Mutating a nanobody against glycine cleavage system H protein

The target was the glycine cleavage system H protein from Gammaproteobacteria.

Target sequence: MSNLPPQLRYTESHSWVIFEDDVLLVGITDYAQNALGDIVFVESPEDGMHYQQGQQIGMIESVKTGSDIYAPVTGKVVDVNEALINSPELINEDPYSAWIYKILPASKVEIEQLLTAKDYLNLINKN

Starting nanobody: EVQLVESGGGVVQPGGSLRLSCVASRITSSLTIMAWYRQTPGNQRDWLATILLINFTTYADSVKGRFTVSRDNAKNTVYLQMNSLRPEDTALYYCRDGVRNYWGQGTLVTVSS

In silico complex, binder last:
Amino acid sequence: MSNLPPQLRYTESHSWVIFEDDVLLVGITDYAQNALGDIVFVESPEDGMHYQQGQQIGMIESVKTGSDIYAPVTGKVVDVNEALINSPELINEDPYSAWIYKILPASKVEIEQLLTAKDYLNLINKN
Amino acid sequence: EVQLVESGGGVVQPGGSLRLSCVASRITSSLTIMAWYRQTPGNQRDWLATILLINFTTYADSVKGRFTVSRDNAKNTVYLQMNSLRPEDTALYYCRDGVRNYWGQGTLVTVSS
């Protein structure tokens, strides 16, 4: 059984999204970190830059492979998680506490289109 | 800036229980992601448990079933209930605000016969 917080929103590219203080905290799911294996590097987005929904916003590198990460919504990156510079393995330890960046969304519409935990669970079970 | 103060550490025999508290002050927003870690001399801090604002919890395999994290949002307090303690649980225990990357000063737990 996948460990999926029921109150978070998800993307088809395996990001989780949590709303705090008018911004979204974004990380990768337990499913994604398991598939990647031991994470050794996180290429975070550039703080202050704007991204379109679905645009590549960074990359995660493991001992096995690299994986691009994509913006869940159109918006402006307003913070990056400095803890992941020295400790990328936090994503493996507890993916739902290891946010990668904060993004200020341009619109609530895109947030409402994100997958629920149920929809995401169905996605990863069919693939 | 948030302040985190851990308490409840002490000396306990194997098989015993302790309850740690982490009181947060000087907060300007919700404590969305709160976590417990521990550290033994000469080692990095090990993650133990996380609790989200909505009471979703996750645990490291080494403590699952023995430790329980909980929170009282009215008191801005996070707890770690530690049961069935073993000598290898001896460590300095830290509370962490995972959003702001802030750490408390730690509280010492010693498990010895």

All structures and outcomes here were predicted by computation, and none was measured in an experiment.

The first trial changed binder Ser29 to Arg in CDR1 (numbering runs sequentially along each chain). In the predictions, this variant behaved as a binder equivalent to the starting design, which remained the baseline. Serine's hydrogen bond to target Asp21 became a salt bridge with some packing, and binder Arg100 also paired with Asp21. However, binder Thr32 stopped packing against target Glu20, which may have offset the new charge pairing.

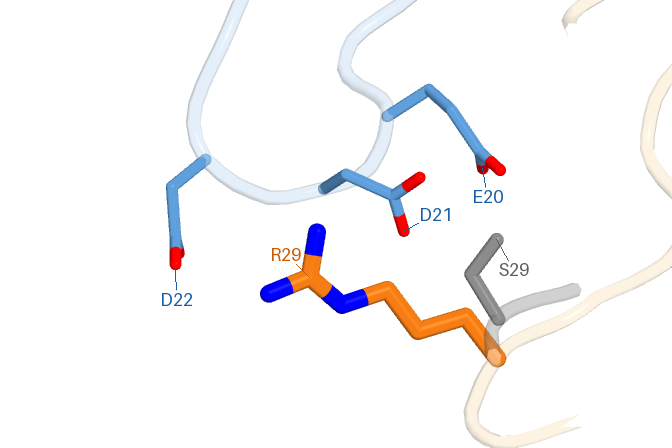
Ser29 to Arg, with the old side chain gray, the new one orange, and target Glu20, Asp21 and Asp22 blue. In every panel, a dashed line is a polar contact in that particular model; the description keeps to bonds found in a majority of the models.

Thr32 to Asn, also in CDR1, was a large predicted loss for binding. Threonine had rested against target Ile18 and Glu20 and hydrogen-bonded to the latter, whereas the mutant could not be placed reliably on the target. Asparagine can also form hydrogen bonds, so the missing ingredient was probably threonine's branched, partly nonpolar shape.

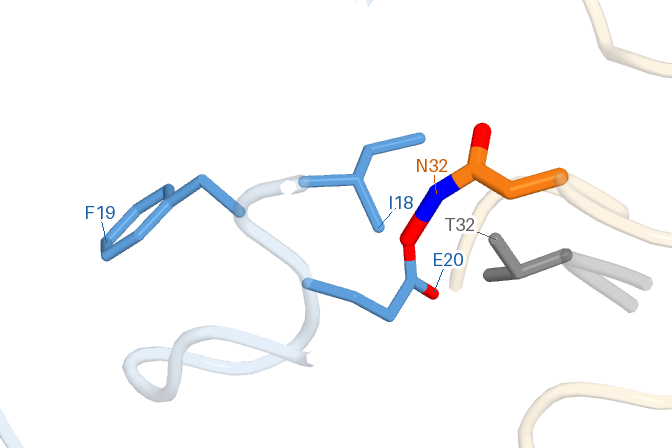
Thr32 to Asn beside target Ile18, Phe19 and Glu20.

The Thr58 to Gly mutant, in CDR2, was expected to bind far less avidly than the baseline. Threonine had made a hydrogen bond to target Asp94, and no convincing complex emerged with glycine. Removing the side chain eliminated that bonding group and may also have loosened the local backbone.

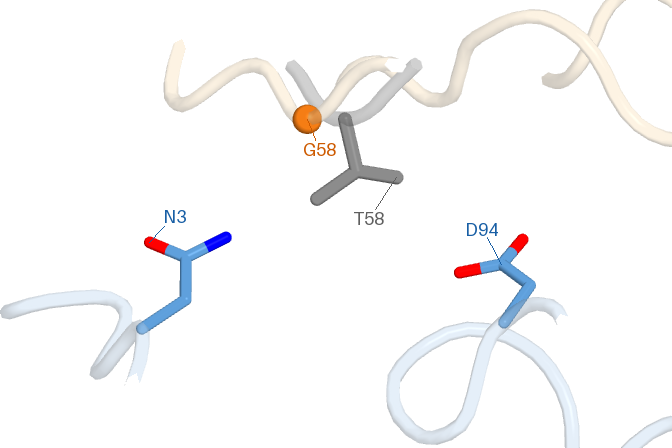
Thr58 to Gly with target Asn3 and Asp94.

Ser29 to Asp was computed against the baseline, and the outcome was essentially flat for binding. The hydrogen bond to target Asp21 disappeared and the new aspartate found no lasting partner, unsurprising beside an acidic loop. Binder Ser30 gained a hydrogen bond to target Glu20, while binder Thr32 lost its packing there. With either charge tolerated, position 29 seemed to contribute little, and serine stayed.

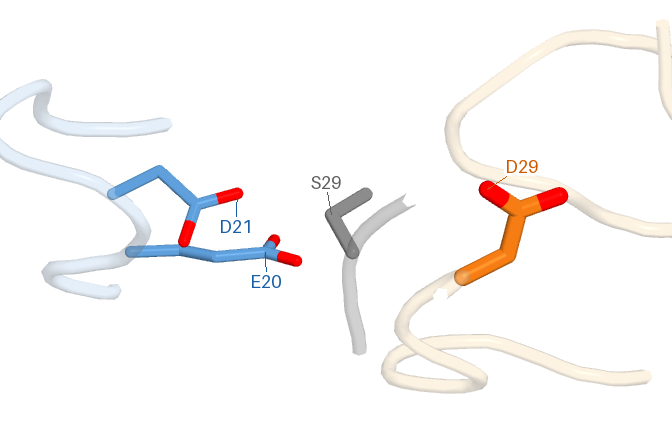
Ser29 to Asp near target Glu20 and Asp21.

Variant Ile33 to Val, in CDR1, behaved as a severely compromised binder in the modelling. Isoleucine had packed against target Ser97, and the valine version had no well-defined binding mode. Valine keeps the branching but is one carbon shorter, suggesting that this contact needed isoleucine's full reach.

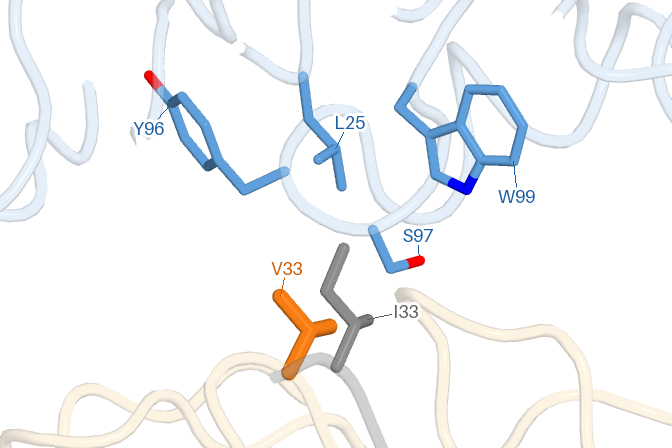
Ile33 to Val among target Leu25, Tyr96, Ser97 and Trp99.

Binder Arg96 to Thr, in CDR3, was a heavy loss for predicted binding. The arginine had only grazed Ala83 and Leu90 in helical parts of the target, yet its replacement left the complex unresolved. Such light contacts did not explain so large an effect.

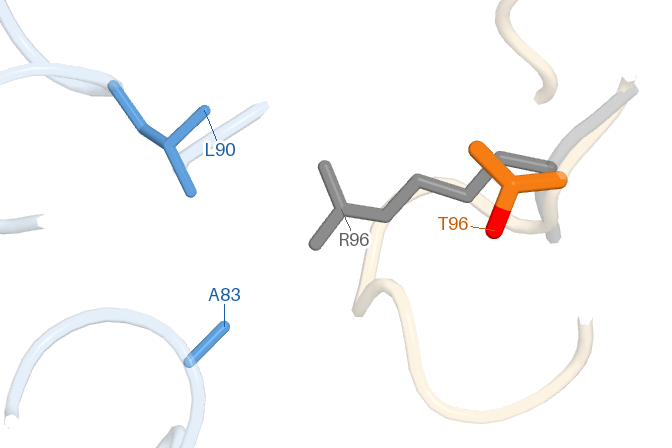
Arg96 to Thr laid onto the earlier design's pose, with target Ala83 and Leu90.

The CDR2 double mutant Ile54 to Met and Phe56 to Ser was expected to bind much less avidly than the baseline. Ile54 had touched target Gln7, and Phe56 had lain across target Asn3, Leu4, Pro5 and Pro6. No dependable arrangement was found for the mutant. Stripping an aromatic ring from a proline-containing surface was a plausible cause, but the trial could not separate the two mutations.

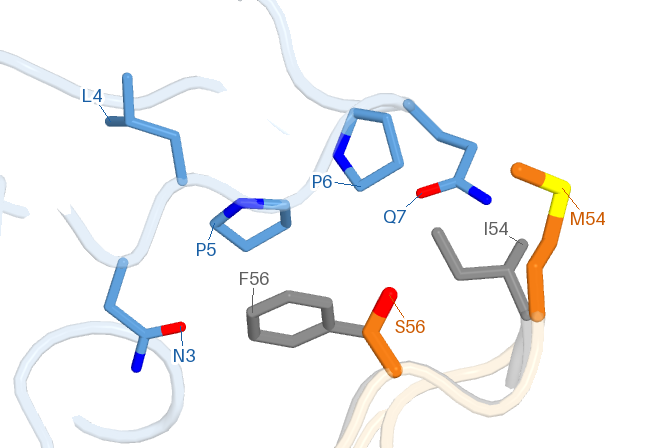
Ile54 to Met and Phe56 to Ser laid onto the earlier design's pose, with target Asn3 through Gln7.

For binder Gly98 to Asp in CDR3, the computed outcome against the baseline was strongly negative for binding. Glycine had used its backbone to hydrogen-bond to target Trp99, and the mutant's position on the target was uncertain. A backbone contact brings the chains close, so a carboxylate may have been too bulky or too costly to shield from water.

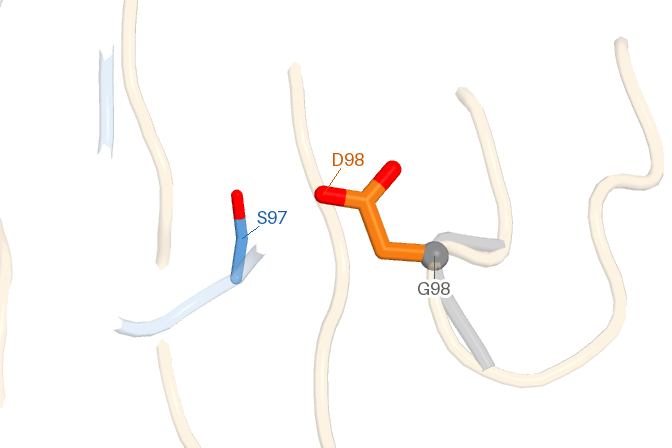
Gly98 to Asp laid onto the earlier design's pose, near target Ser97.

The variant combining Phe56 to Ile in CDR2 with Arg96 to Tyr in CDR3 was modelled as a badly compromised binder. It replaced both the flat ring on target Asn3 through Pro6 and the arginine brushing target Ala83 and Leu90, and yielded no credible complex. Both positions had been altered in earlier losing variants, so either mutation or both could have been responsible.

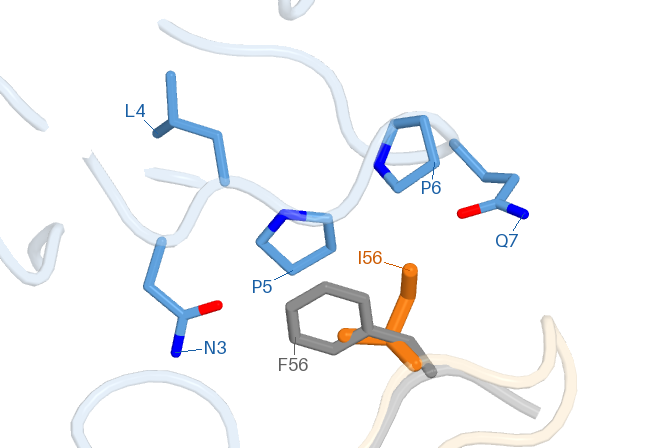
Phe56 to Ile laid onto the earlier design's pose, along target Asn3 through Gln7.

Leu52 to Phe in CDR2 was a large predicted loss for binding. Leucine had sat against target Pro5, but the phenylalanine variant did not settle into a clear orientation. Aromatic rings often pack well on proline, so the likelier problem was a lack of room for a larger, stiffer side chain.

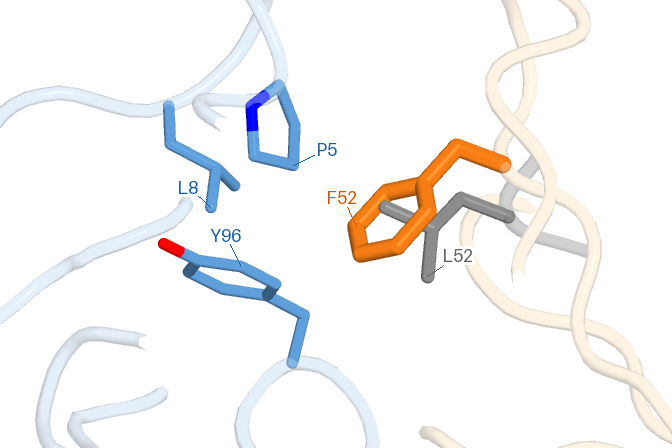
Leu52 to Phe with target Pro5, Leu8 and Tyr96.

The Ile54 to Trp mutant, in CDR2, was expected to bind more avidly than the baseline. Where isoleucine had reached only target Gln7, tryptophan also covered target Leu8 and Ile18. Elsewhere, binder Val99 gained a backbone hydrogen bond to target Lys102, and binder Thr32 lost its packing on target Glu20. The broad indole probably helped by burying nonpolar surface between the target's N-terminal loop and a nearby strand. This became the baseline.

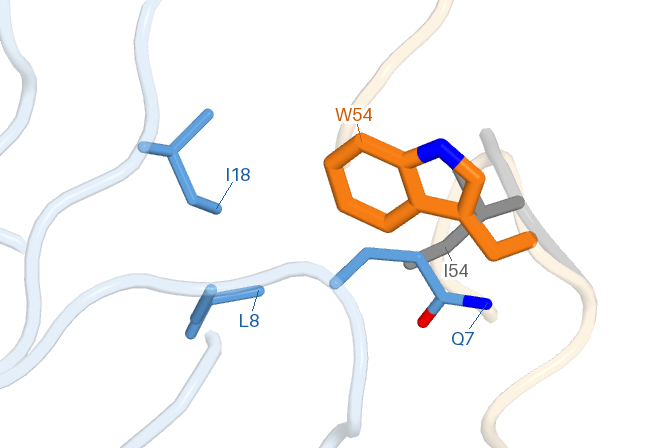
Ile54 to Trp with target Gln7, Leu8 and Ile18.

Thr32 to Ile in CDR1 and Phe56 to Trp in CDR2 were computed together against that baseline, and the outcome was positive for binding. Ile32 traded threonine's hydrogen bond to target Glu20 for packing against it, and kept contact with target Ile18. Trp56 held target Asn3 and Pro5, as phenylalanine had in this baseline, and added target Tyr96.

Binder Ser30 also gained hydrogen bonds to target Glu20 and, through the backbone, Asp21. Lost were binder Thr50's packing on target Ser97, binder Val99's bond to target Lys102 and binder Arg100's salt bridge with target Glu20. Better packing plausibly outweighed those losses, though neither mutation could be credited alone. Both were carried forward.

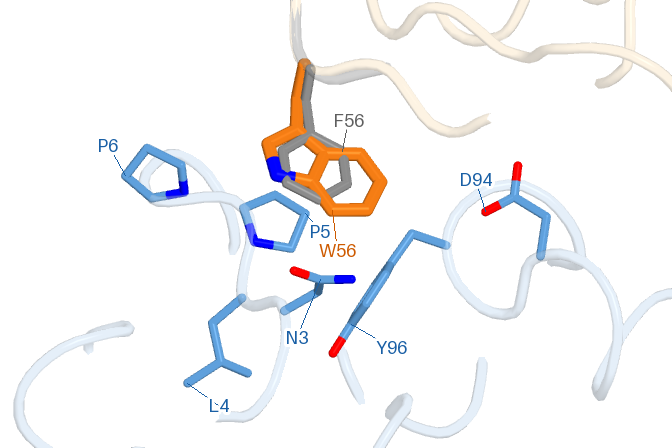
Phe56 to Trp with target Asn3 through Pro6, Asp94 and Tyr96.

The variant pairing Ile33 to Leu in CDR1 with Arg96 to Ile in CDR3 behaved as a greatly weakened binder in the predictions. The old residues had packed on target Ser97 and skimmed target Ala83 and Leu90, respectively, and no trustworthy complex formed with the new ones. Leucine's different branching may have spoiled the fit, but losing the arginine could equally have done the damage.

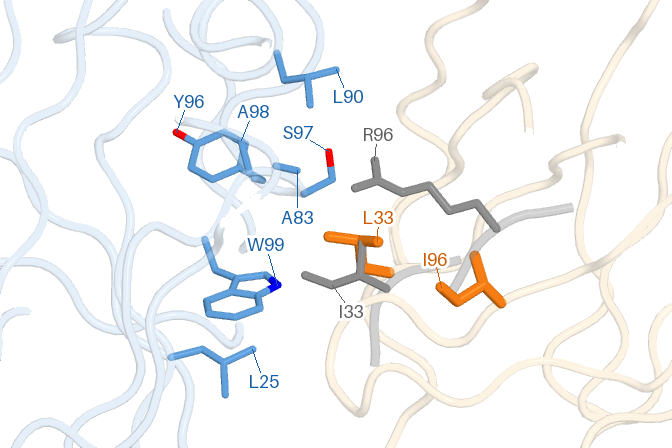
Ile33 to Leu and Arg96 to Ile, with target residues including Leu25, Ala83, Leu90 and Ser97.

Binder Gly98 to Ala in CDR3 was a predicted gain for binding. The backbone hydrogen bond to target Trp99 survived, while binder Ser30 lost its backbone bond to target Asp21 and binder Trp54 lost contact with target Leu8. These contacts did not account for the gain. Possibly a methyl group stiffened the loop while fitting where aspartate could not. Ala98 joined the baseline.

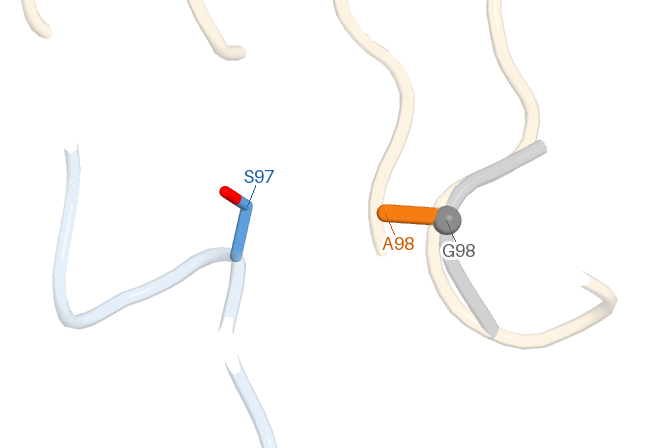
Gly98 to Ala near target Ser97.

The mutant carrying Trp56 to Met in CDR2 and Ala98 to Asn in CDR3 was expected to bind far less avidly than the baseline. Tryptophan had covered target Asn3, Pro5, Pro6 and Tyr96, and alanine's backbone had bonded to target Trp99. The mutant could not be positioned with any certainty. Losing the ring and crowding position 98 with a polar group both echoed earlier losses, and their shares remained unknown.

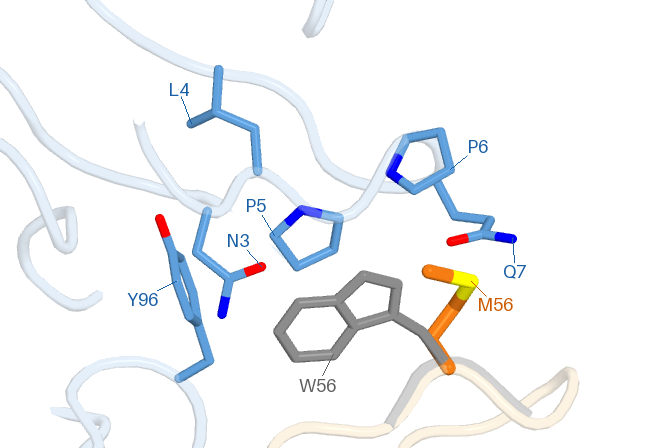
Trp56 to Met laid onto the earlier design's pose, with target Asn3 through Gln7 and Tyr96.

For Thr50 to Ala in CDR2, the computed comparison with the baseline was sharply negative for binding. Threonine had hydrogen-bonded to target Asp94. Without its hydroxyl, the nanobody was modelled in a different pose, with Ala50 against target Phe19 and Asp22. That shift suggested the original bond had helped fix the binder's orientation.

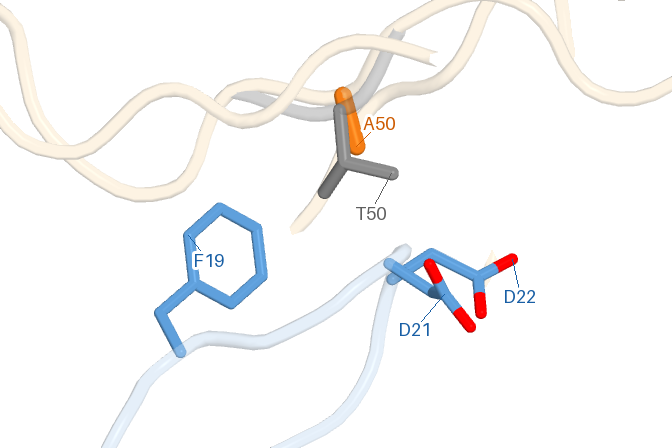
Thr50 to Ala with the old binder laid onto the new pose, near target Phe19, Asp21 and Asp22.

Variant Asn55 to Gly, in CDR2, was predicted to bind about as well as the baseline. Neither residue made a persistent contact with the target, which probably explained the tolerance. Binder Ser30 regained its backbone hydrogen bond to target Asp21 without evident benefit, and the mutation was not kept.

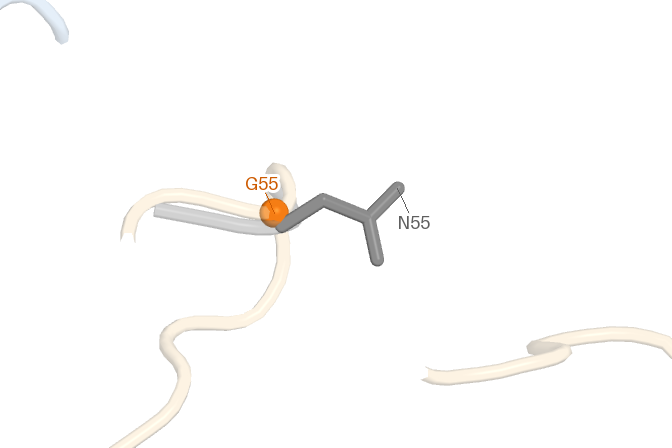
Asn55 to Gly, with no target residue near enough to be drawn.

The best design overall therefore carried Thr32 to Ile, Ile54 to Trp, Phe56 to Trp and Gly98 to Ala. It was predicted to bind far better than the starting nanobody, and its interface was modelled with confidence.

Final sequence: EVQLVESGGGVVQPGGSLRLSCVASRITSSLIIMAWYRQTPGNQRDWLATILLWNWTTYADSVKGRFTVSRDNAKNTVYLQMNSLRPEDTALYYCRDAVRNYWGQGTLVTVSS

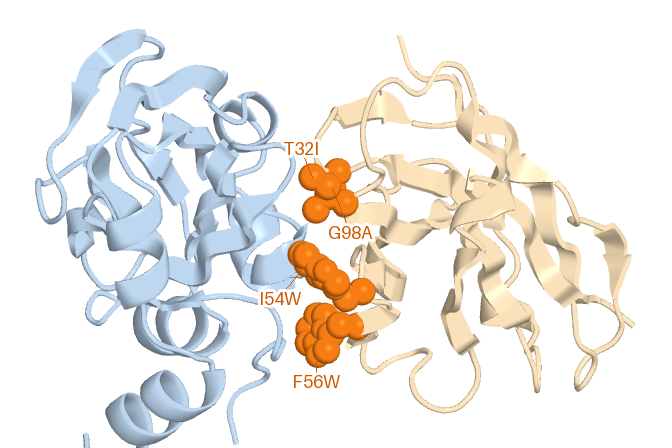
The whole final complex, with the target pale blue, the binder pale orange and the side chains that differ from the start as orange spheres.

For this target, the predictions favored large aromatic side chains at binder positions 54 and 56, covering the target's N-terminal loop and reaching its Ile18 and Tyr96. They favored a branched side chain with nonpolar surface at binder position 32, against target Ile18, Glu20 and Leu25, although Ile32 was only tested together with Trp56. Size appeared tightly constrained elsewhere in the binder, with isoleucine preferred at 33 against target Ile18 and Ser97, leucine at 52 against target Pro5, and a small alanine at 98, whose backbone bonded to target Trp99.

The predictions also favored keeping binder Thr50 and Thr58, which ended up hydrogen-bonded to target Asp94 and Asn3 respectively, and binder Arg96 despite its faint contacts. Binder Trp47, Leu53, Val99 and Asn101 completed the interface but were never varied, while the changes at 29 and 55 made little difference. The things to avoid were removing the hydroxyls at 50 and 58, placing asparagine at 32, shortening 33, enlarging 52 and putting a larger polar residue at 98. Giving up the ring at 56 also looked unfavorable, though it was only ever tried alongside another mutation.